Designing an antibody against the glycine cleavage system H protein

Our target is the glycine cleavage system H protein, a small carrier that shuttles intermediates between the enzymes that break down glycine. The site we are looking at takes in a helix, several strands and the loops beside them, and it mixes nonpolar side chains with charged ones.

Here is the target: MTTMYTPDHEWINIEDHEAATVGITLHAQDALGDVVFVDLPEVGRSFKKGEVAGVVESVKAAADIYMPVSGEVVEVNEALRADPSLANSDPLGNGWFFKVHVADMAEFEQLMDGPAYDVLVKNG

And here is the starting binder, an antibody Fv: VH: QVQLVQSGAEVKKPGASVKVSCKGSGYTYSLHRIHWVRQAPGQRLEWIGEINHLRNQTKYNQKFKGRVTLTVDISASTAYMELSSLRSEDTAVYYCARAHFDLETGDLEIIWGQGTLVTVSS VL: DVVMTQSPLSLPVTPGEPASISCRSSQSLLDSNGNNDLNWYLQKPGQSPQLLIYGASNRASGVPDRFSGSGSGTDFTLKISRVEAEDVGVYYCMQDLQYPYTFGQGTKVEIK

In silico complex, binder last:
């Protein structure tokens, strides 16, 4: 089980050879404020790394969610669609966004690990 | 980064209609929550309305009730503002704008089109 | 409609000096979460407006730290700690608490 991070404050986690899970960090949800709407990608669609795959909307603004790695979306969190506040209350757990079959593991391995992300957050 | 490019200046007669376009960066979310604002010569900014395509919500300033229609054509990556029954006081620069929260920086950004001058003259 | 009133409407400044602009709303701009739905825009000559401050006190992306916003409820202030030549233009406050969103009259800042 390995969790990696992007500069856009997305996390991506792979457990036991399963599809990777993607969400936003505690830092991201704190900066956004109260999440009122999410637009999740369509299951079966493939994206390139850095392509916009969704939107998370707070009361006054919307943020784009970028694909951390190239891959195919295989599942979306319907509970999050029904209750967007899960992105605030449990961003690392039940507030996950979608799952991806990773097309290129090298892209995953080149992301920031936890210590590197902690440095990014401290310096930002 | 999202860019918003508006259609060119228009000259119209009273009673006509005008449709101003606002072309986004070409992905689905580039046209999310588009606001329309106008500015008559020497006047303050005036909010016309907002279209939130992803949530199927449109809000209008009631001062324009019945005369303004906001739409989005996803296949063309373009938002439109149509204003009908034009009057001389509708002469203004018309802007589209998108609110974008940049997660990388943690800051709010408003992306504006360059503006479209609509002149209504008899 | 919420009426937004700015003062002064014209503000000649000397470069390097501070500037202060007041905005008053006809009703409180506090939302149900305790946030002030008050924004500040700058429109430089010949340009589209640009956001400076949102939520009364938060700087927008790329805005220099010489700009600051303060206030709550009905009374708000934009301050420029040291005015620079590129700061000339018309400053507007705007409320986004309730529809229709409304702007102040504008404050024209110019170098004397």
């Amino acid at each position: 089980m390995t969790t990696m991070y992007t500069p856009d404050h997305e996390w991506i986690n792979i457990e036991d050879h399963e599809a990777a899970t993607v969400g936003i960090t505690l830092h991201a949800q704190d900066a956004l404020g109260d999440v009122v709407f999410v637009d999740l990608p369509e299951v079966g669609r493939s994206f390139k790394k850095g392509e916009v795959a969704g939107v998370v909307e707070s009361v006054k603004a919307a943020a784009d969610i970028y694909m951390p790695v190239s891959g195919e979306v295989v599942e979306v969190n319907e509970a999050l669609r029904a209750d967007p506040s899960l992105a605030n209350s449990d961003p690392l757990g039940n507030g996950w966004f979608f799952k991806v079959h990773v097309a290129d593991m090298a892209e995953f391995e080149q992301l920031m690990d936890g210590p590197a992300y902690d440095v990014l957050v401290k310096n930002g | 980064q999202v860019q918003l490019v508006q259609s060119g200046a228009e000259v119209k007669k009273p009673g006509a209609s005008v449709k101003v376009s606002c072309k986004g960066s070409g992905y689905t979310y580039s046209l999310h929550r588009i606001h329309w604002v106008r500015q008559a010569p020497g006047q303050r900014l005036e909010w016309i309305g907002e279209i939130n395509h992803l949530r199927n919500q449109t809000k209008y300033n009631q001062k324009f009730k019945g005369r303004v229609t906001l739409t989005v054509d996803i296949s063309a990556s373009t938002a439109y503002m149509e204003l009908s029954s034009l009057r001389s006081e509708d002469t203004a620069v018309y802007y589209c704008a998108r609110a974008h929260f940049d997660l990388e920086t943690g800051d709010l950004e408003i992306i504006w089109g360059q503006g479209t001058l609509v002149t209504v003259s008899s | 409609d919420v009426v937004m009133t700015q003062s002064p409407l014209s503000l000649p400044v000397t470069p390097g000096e501070p500037a202060s602009i007041s905005c008053r709303s006809s009703q409180s701009l506090l939302d149900s979460n305790g946030n002030n739905d008050l924004n500040w825009y700058l429109q430089k000559p010949g340009q589209s407006p640009q956001l400076l401050i949102y939520g009364a006190s938060n700087r927008a992306s790329g805005v220099p730290d010489r700009f600051s916003g303060s206030g709550s409820g009905t009374d708000f202030t934009l301050k420029i700690s040291r005015v620079e030549a590129e700061d000339v233009g018309v400053y507007y406050c705007m409320q986004d608490l309730q529809y229709p969103y409304t702007f102040g009259q504008g404050t024209k800042v110019e170098i004397k």

Residues are numbered sequentially along each chain, not by an antibody scheme. Every structure and binding outcome here is a computational estimate, and none has been measured.

Trial 1 is heavy-chain G106->L, in CDR-H3, where the glycine has no consistent contact with the target. Scoring this substitution suggests better binding, so it becomes the running best. The leucine lies against the target's H9, H27, A28 and A31, and it probably helps by covering surface that glycine leaves bare. Contacts shift elsewhere too, with heavy-chain Y27 and Y29 losing hydrogen bonds to the target.

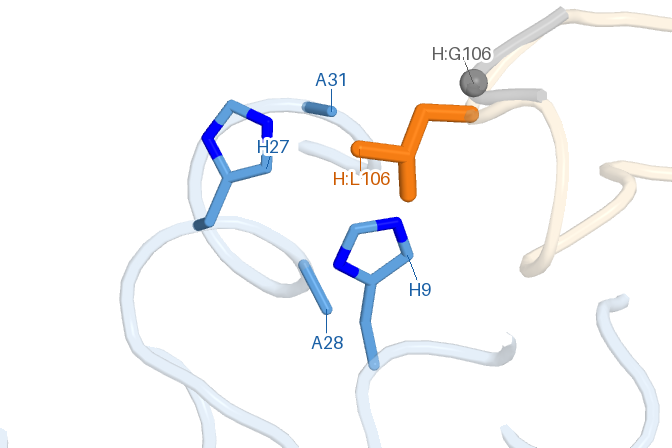
Heavy-chain G106->L, with the old residue in gray, the new one in orange, and target H9, H27, A28 and A31 in blue. These views use one predicted model apiece and draw its polar contacts as dashes; some don't hold up in repeat predictions, and the text doesn't count them.

Trial 2 is heavy-chain F101->I, in the same loop. The phenylalanine rests on target A31, L32 and A63, and its backbone hydrogen-bonds to that of target A62. With isoleucine introduced, the predicted affinity falls. The backbone bond and the L32 contact survive, but the side chain trades A31 and A63 for target A61. I suspect it covers the helix less well than the ring does.

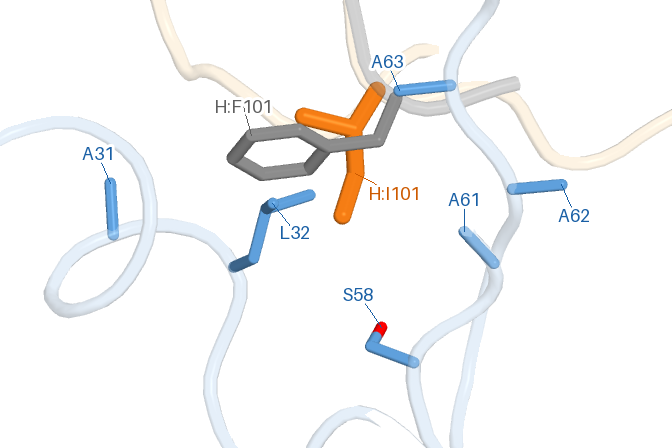
Heavy-chain F101->I beside target A31, L32, A61, A62 and A63.

Trial 3, heavy-chain F101->L, replaces that same ring on target A31, L32 and A63. With leucine, predicted binding comes out far weaker than for the running best. Only the L32 contact and the backbone bond to target A62 remain, so being hydrophobic is apparently not enough here.

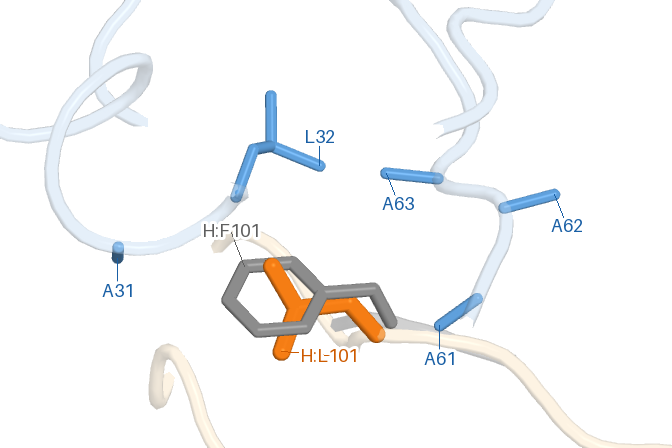
Heavy-chain F101->L with target A31, L32, A61, A62 and A63.

In trial 4, two changes are made to the binder: heavy-chain N52->D and L106->R. The asparagine, in CDR-H2, hydrogen-bonds to target E57, while the leucine covers target H9, H27, A28 and A31. The predicted outcome is essentially no change, and neither is kept. The aspartate puts negative charge next to E57. The arginine still lies along H9, H27 and A31, and it hydrogen-bonds to the backbone of target G124. A loss and a gain may cancel, or both effects may be small.

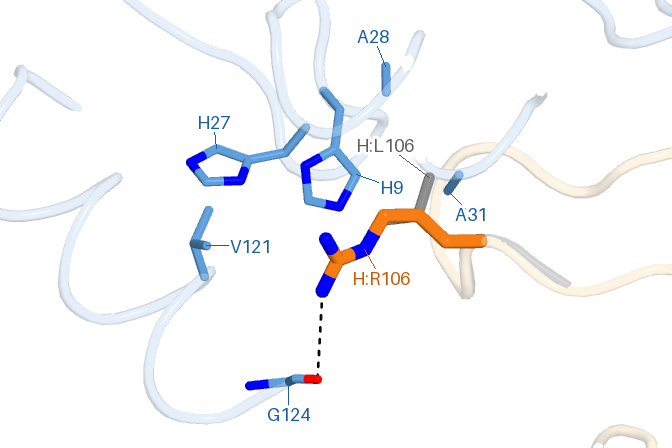
Heavy-chain L106->R among target H9, H27, A28, A31, V121 and G124.

Trial 5 pairs heavy-chain N52->R with light-chain N58->K. The first replaces the hydrogen-bond partner of target E57, and the second, in CDR-L2, has no lasting contact to lose. The way I read the prediction, this pair is a gain for binding, and we carry both forward. The arginine only grazes target E57 and V59, the lysine stays off the target, and heavy-chain R33 gains a hydrogen bond to the backbone of target K60. Added positive charge may suit this acidic protein, but we cannot credit either substitution alone.

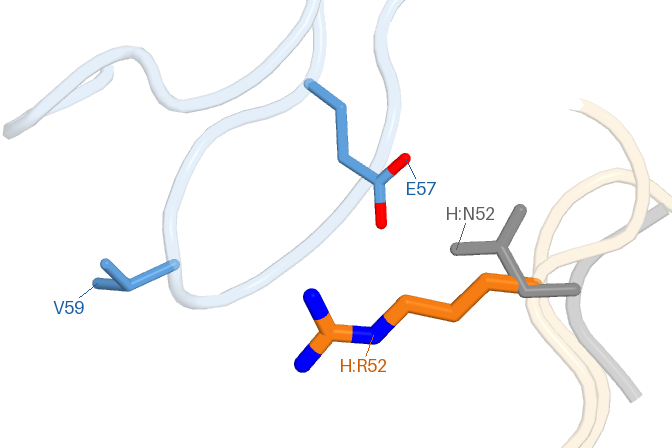
Heavy-chain N52->R near target E57 and V59.

Trial 6 is heavy-chain D107->S, at a CDR-H3 position that does not engage the target. With serine in place, predicted binding rises, and this is our new running best. The serine makes no stable contact either, and the bond from heavy-chain R33 to target K60 goes away. The contacts don't explain the gain, though shedding a negative charge could ease repulsion at a distance.

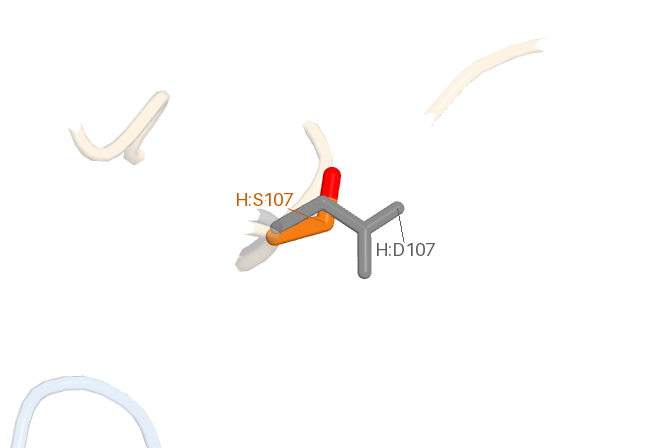
Heavy-chain D107->S, with no target residue close enough to draw.

Trial 7 is heavy-chain E104->A, which removes a CDR-H3 acid lying near the target's acidic D8. Scoring it suggests about unchanged binding, so the glutamate stays. The alanine just brushes target P7, D8 and H9. Perhaps the repulsion costs little to begin with, and alanine offers little of its own.

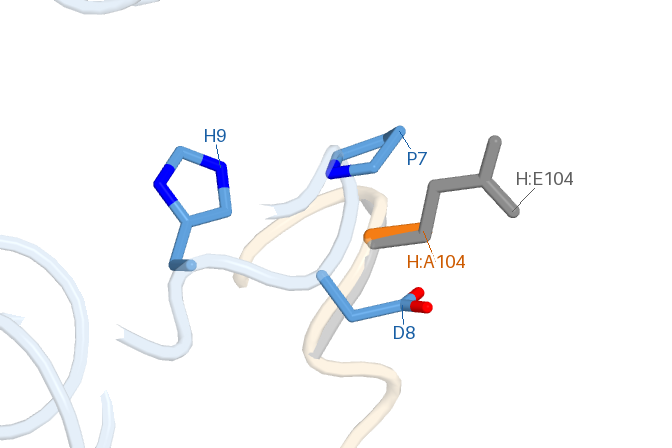
Heavy-chain E104->A next to target P7, D8 and H9.

Trial 8 is heavy-chain L106->F, where the leucine currently touches target H9, H27 and A31. With phenylalanine introduced, the computed affinity falls steeply. The ring reaches those same residues and target A28 as well, while heavy-chain L103 loses touch with target D8. My inference is that a rigid ring fits this patch awkwardly and disturbs the loop.

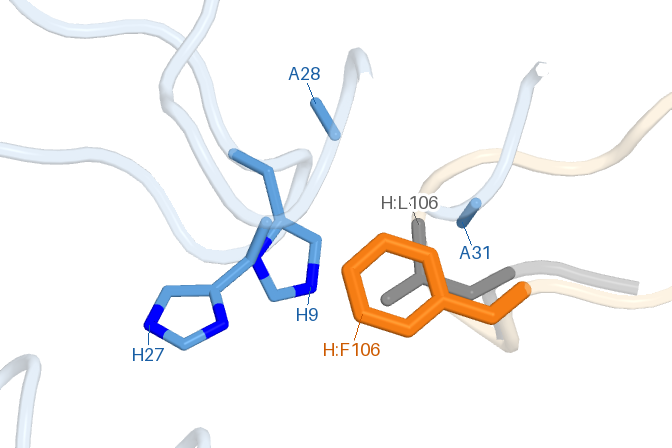
Heavy-chain L106->F against target H9, H27, A28 and A31.

Trial 9, heavy-chain L106->H, puts a smaller, more polar ring where leucine meets target H9, H27 and A31. With histidine, modelled binding comes out far weaker than for the running best. Its partners are unchanged, and heavy-chain L103 again leaves target D8. That contact also disappears in trial 4 at no net cost, so the contacts alone don't explain the drop. Ring shape is a plausible culprit.

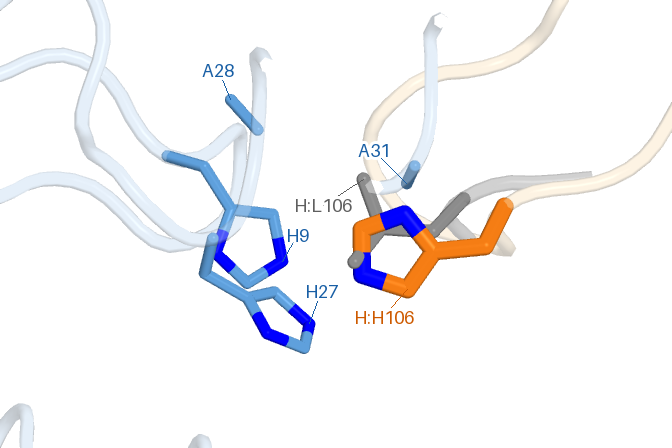
Heavy-chain L106->H beside target H9, H27, A28 and A31.

In trial 10, the change is heavy-chain L54->K, in CDR-H2, where leucine sits on the target's strand residues F37, D39 and V55. The predicted outcome is a decline. Lysine keeps F37 and forms a salt bridge with D39, but it gives up V55, and the salt bridge to target E57 passes from heavy-chain R33 to R52. The new charge pair probably fails to repay the lost nonpolar contact.

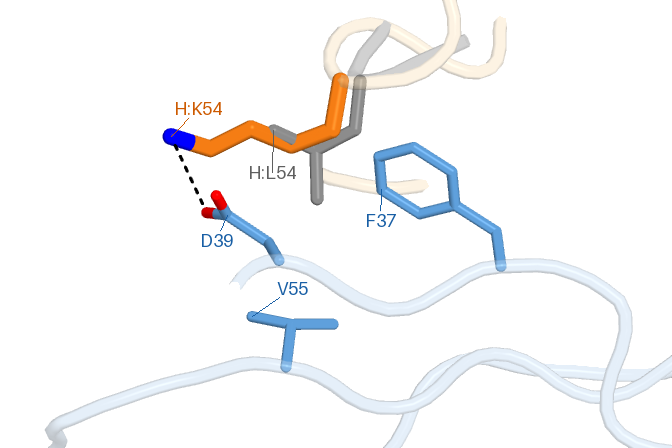
Heavy-chain L54->K with target F37, D39 and V55.

Trial 11, heavy-chain F101->Y, adds a hydroxyl to the ring that now rests on target A31 and L32. As I see the prediction, this is a large loss for binding. Tyrosine holds on to L32 and the backbone bond with target A62, but it touches target A61 instead of A31. There may be no room for a polar tip where the ring normally sits.

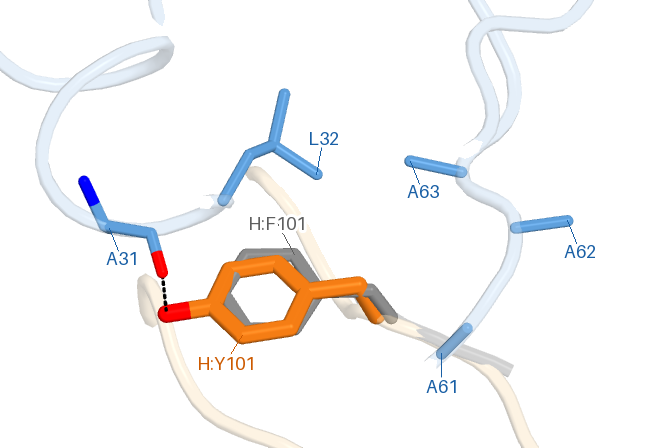
Heavy-chain F101->Y among target A31, L32, A61, A62 and A63.

Trial 12 restores two starting residues through heavy-chain R52->N and L106->G. The arginine skims target E57 and V59, and the leucine lies on target H9, H27 and A31. With both substitutions in place, predicted binding falls sharply. Asparagine recovers its hydrogen bond to E57, but glycine hardly reaches A31, and heavy-chain H100 and L103 lose contacts too. Given trial 1, the missing leucine likely accounts for at least part of this.

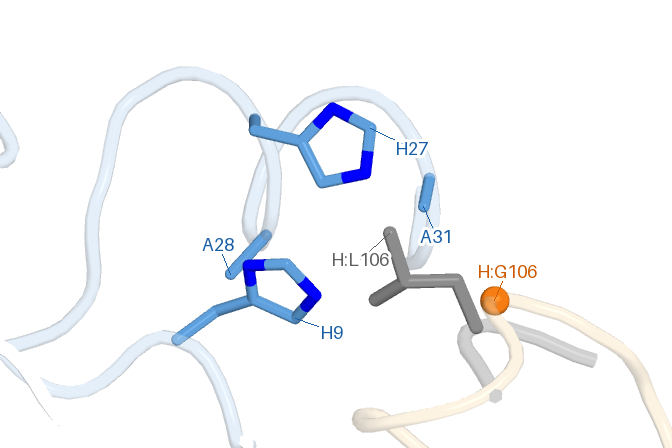
Heavy-chain L106->G near target H9, H27, A28 and A31.

Trial 13 makes heavy-chain F101->L on the present running best, whose ring contacts target A31 and L32. Scoring it suggests poorer binding. This time leucine keeps both partners, along with the backbone bond to target A62, which may be why the loss is milder than in trial 3. Presumably it still fills the space less fully than phenylalanine.

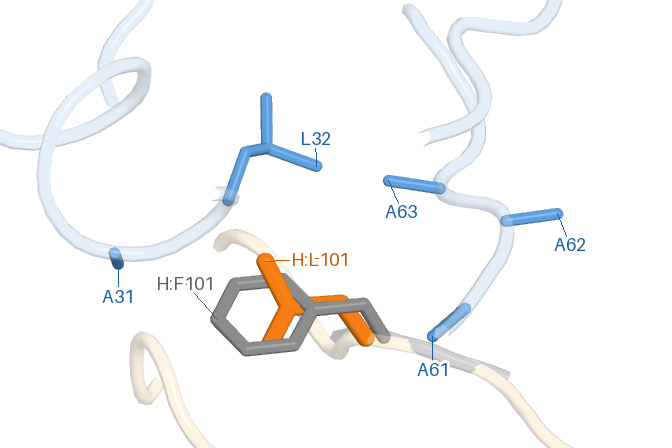
Heavy-chain F101->L beside target A31, L32, A61, A62 and A63.

Trial 14 is heavy-chain R33->I, in CDR-H1. The arginine forms a salt bridge with target E57, hydrogen-bonds to the backbone of target S58 and V59, and leans on target K60. With isoleucine introduced, the predicted affinity rises, and we keep it. The isoleucine nestles against target E57, A61 and A62. Meanwhile heavy-chain R52 takes over the salt bridge, and heavy-chain H32 gains contact with A62 and a hydrogen bond to target D64, although heavy-chain H100 loses some packing. It looks as though a nonpolar residue pays off here when a neighbour can supply the charge.

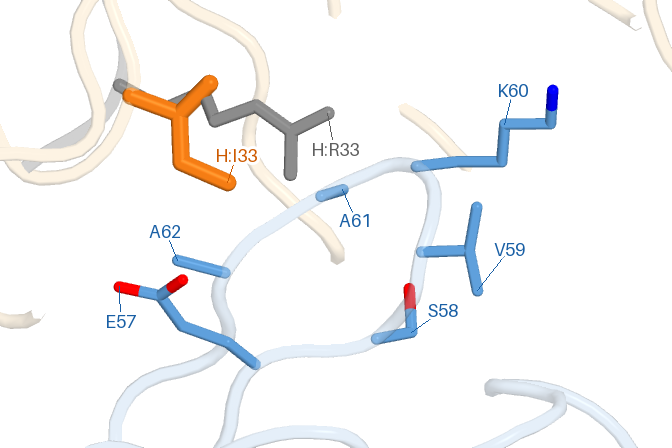
Heavy-chain R33->I along target E57, S58, V59, K60, A61 and A62.

Trial 15, heavy-chain I33->E, replaces that isoleucine on target E57, A61 and A62. With glutamate, computed binding comes out weaker than for the running best. The new acid sits close to E57, and heavy-chain A99 loses its hold on A61 and A62. Heavy-chain R55 does gain a salt bridge to E57, but repulsion and lost packing seem to outweigh it.

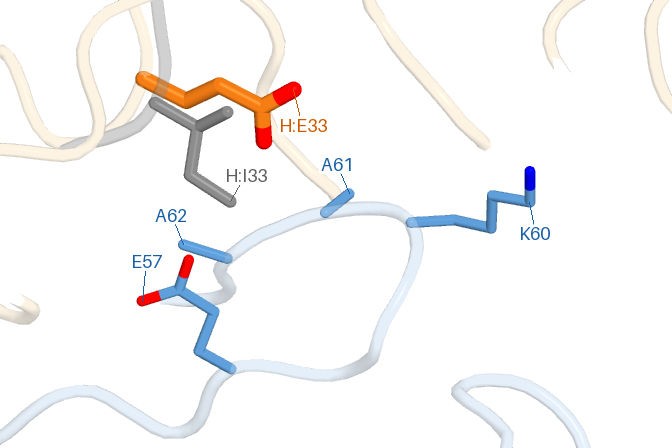
Heavy-chain I33->E with target E57, K60, A61 and A62.

In trial 16, the substitution is heavy-chain T28->K, at a CDR-H1 threonine in only glancing contact with target D64. The predicted outcome is no real change, and the running best stands. The lysine finds no regular partner, which suggests that positive charge does not help just anywhere.

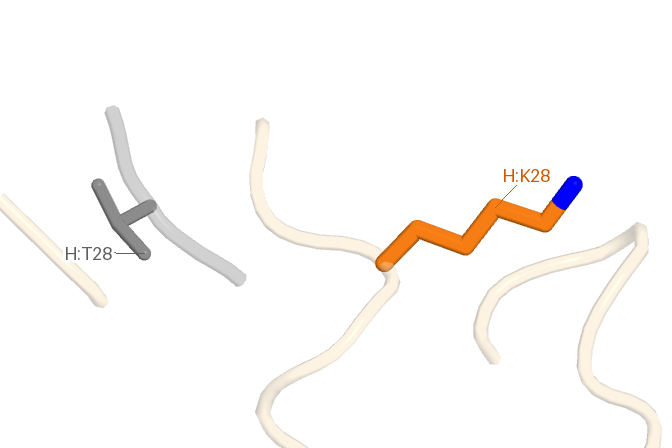
Heavy-chain T28->K, with the old binder laid onto the new pose and no target residue close enough to draw.

The best design overall is therefore the one from trial 14, carrying heavy-chain R33->I, N52->R, G106->L and D107->S, plus light-chain N58->K. It is predicted to bind far better than the start, and its interface is modelled with confidence.

Here is its sequence: VH: QVQLVQSGAEVKKPGASVKVSCKGSGYTYSLHIIHWVRQAPGQRLEWIGEIRHLRNQTKYNQKFKGRVTLTVDISASTAYMELSSLRSEDTAVYYCARAHFDLETLSLEIIWGQGTLVTVSS VL: DVVMTQSPLSLPVTPGEPASISCRSSQSLLDSNGNNDLNWYLQKPGQSPQLLIYGASKRASGVPDRFSGSGSGTDFTLKISRVEAEDVGVYYCMQDLQYPYTFGQGTKVEIK

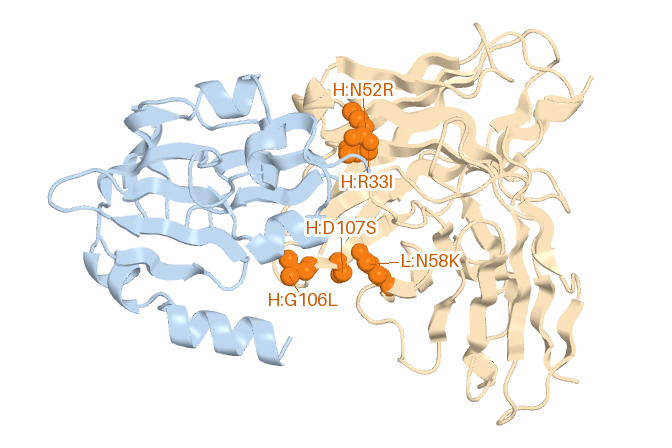
The whole final complex, with the target in pale blue, the binder in pale orange, and side chains that differ from the start as orange spheres.

So what does this target want from a binder? Around its helix, the predictions favor nonpolar side chains of particular shapes: phenylalanine at heavy-chain 101, against target A31 and L32, and leucine at heavy-chain 106, against target H9, H27, A28 and A31. A flexible arginine may be tolerated at 106, though we see it only as part of a pair. They also favor isoleucine at heavy-chain 33, by target A61 and A62, and leucine at heavy-chain 54, on target F37 and V55.

Polar contacts frame these patches in the model. Heavy-chain A99 and F101 pair their backbones with target A62, heavy-chain R52 meets target E57, and light-chain D37 and D96, which no trial varies, form salt bridges with target K60. Away from the contacts, serine is favored over aspartate at heavy-chain 107.

On the heavy chain, the predictions argue against glycine or a ring at 106, isoleucine, leucine or tyrosine at 101, an acid at 33, and lysine at 54. At both 33 and 54, they prefer a well-fitting nonpolar side chain even to one that makes a salt bridge.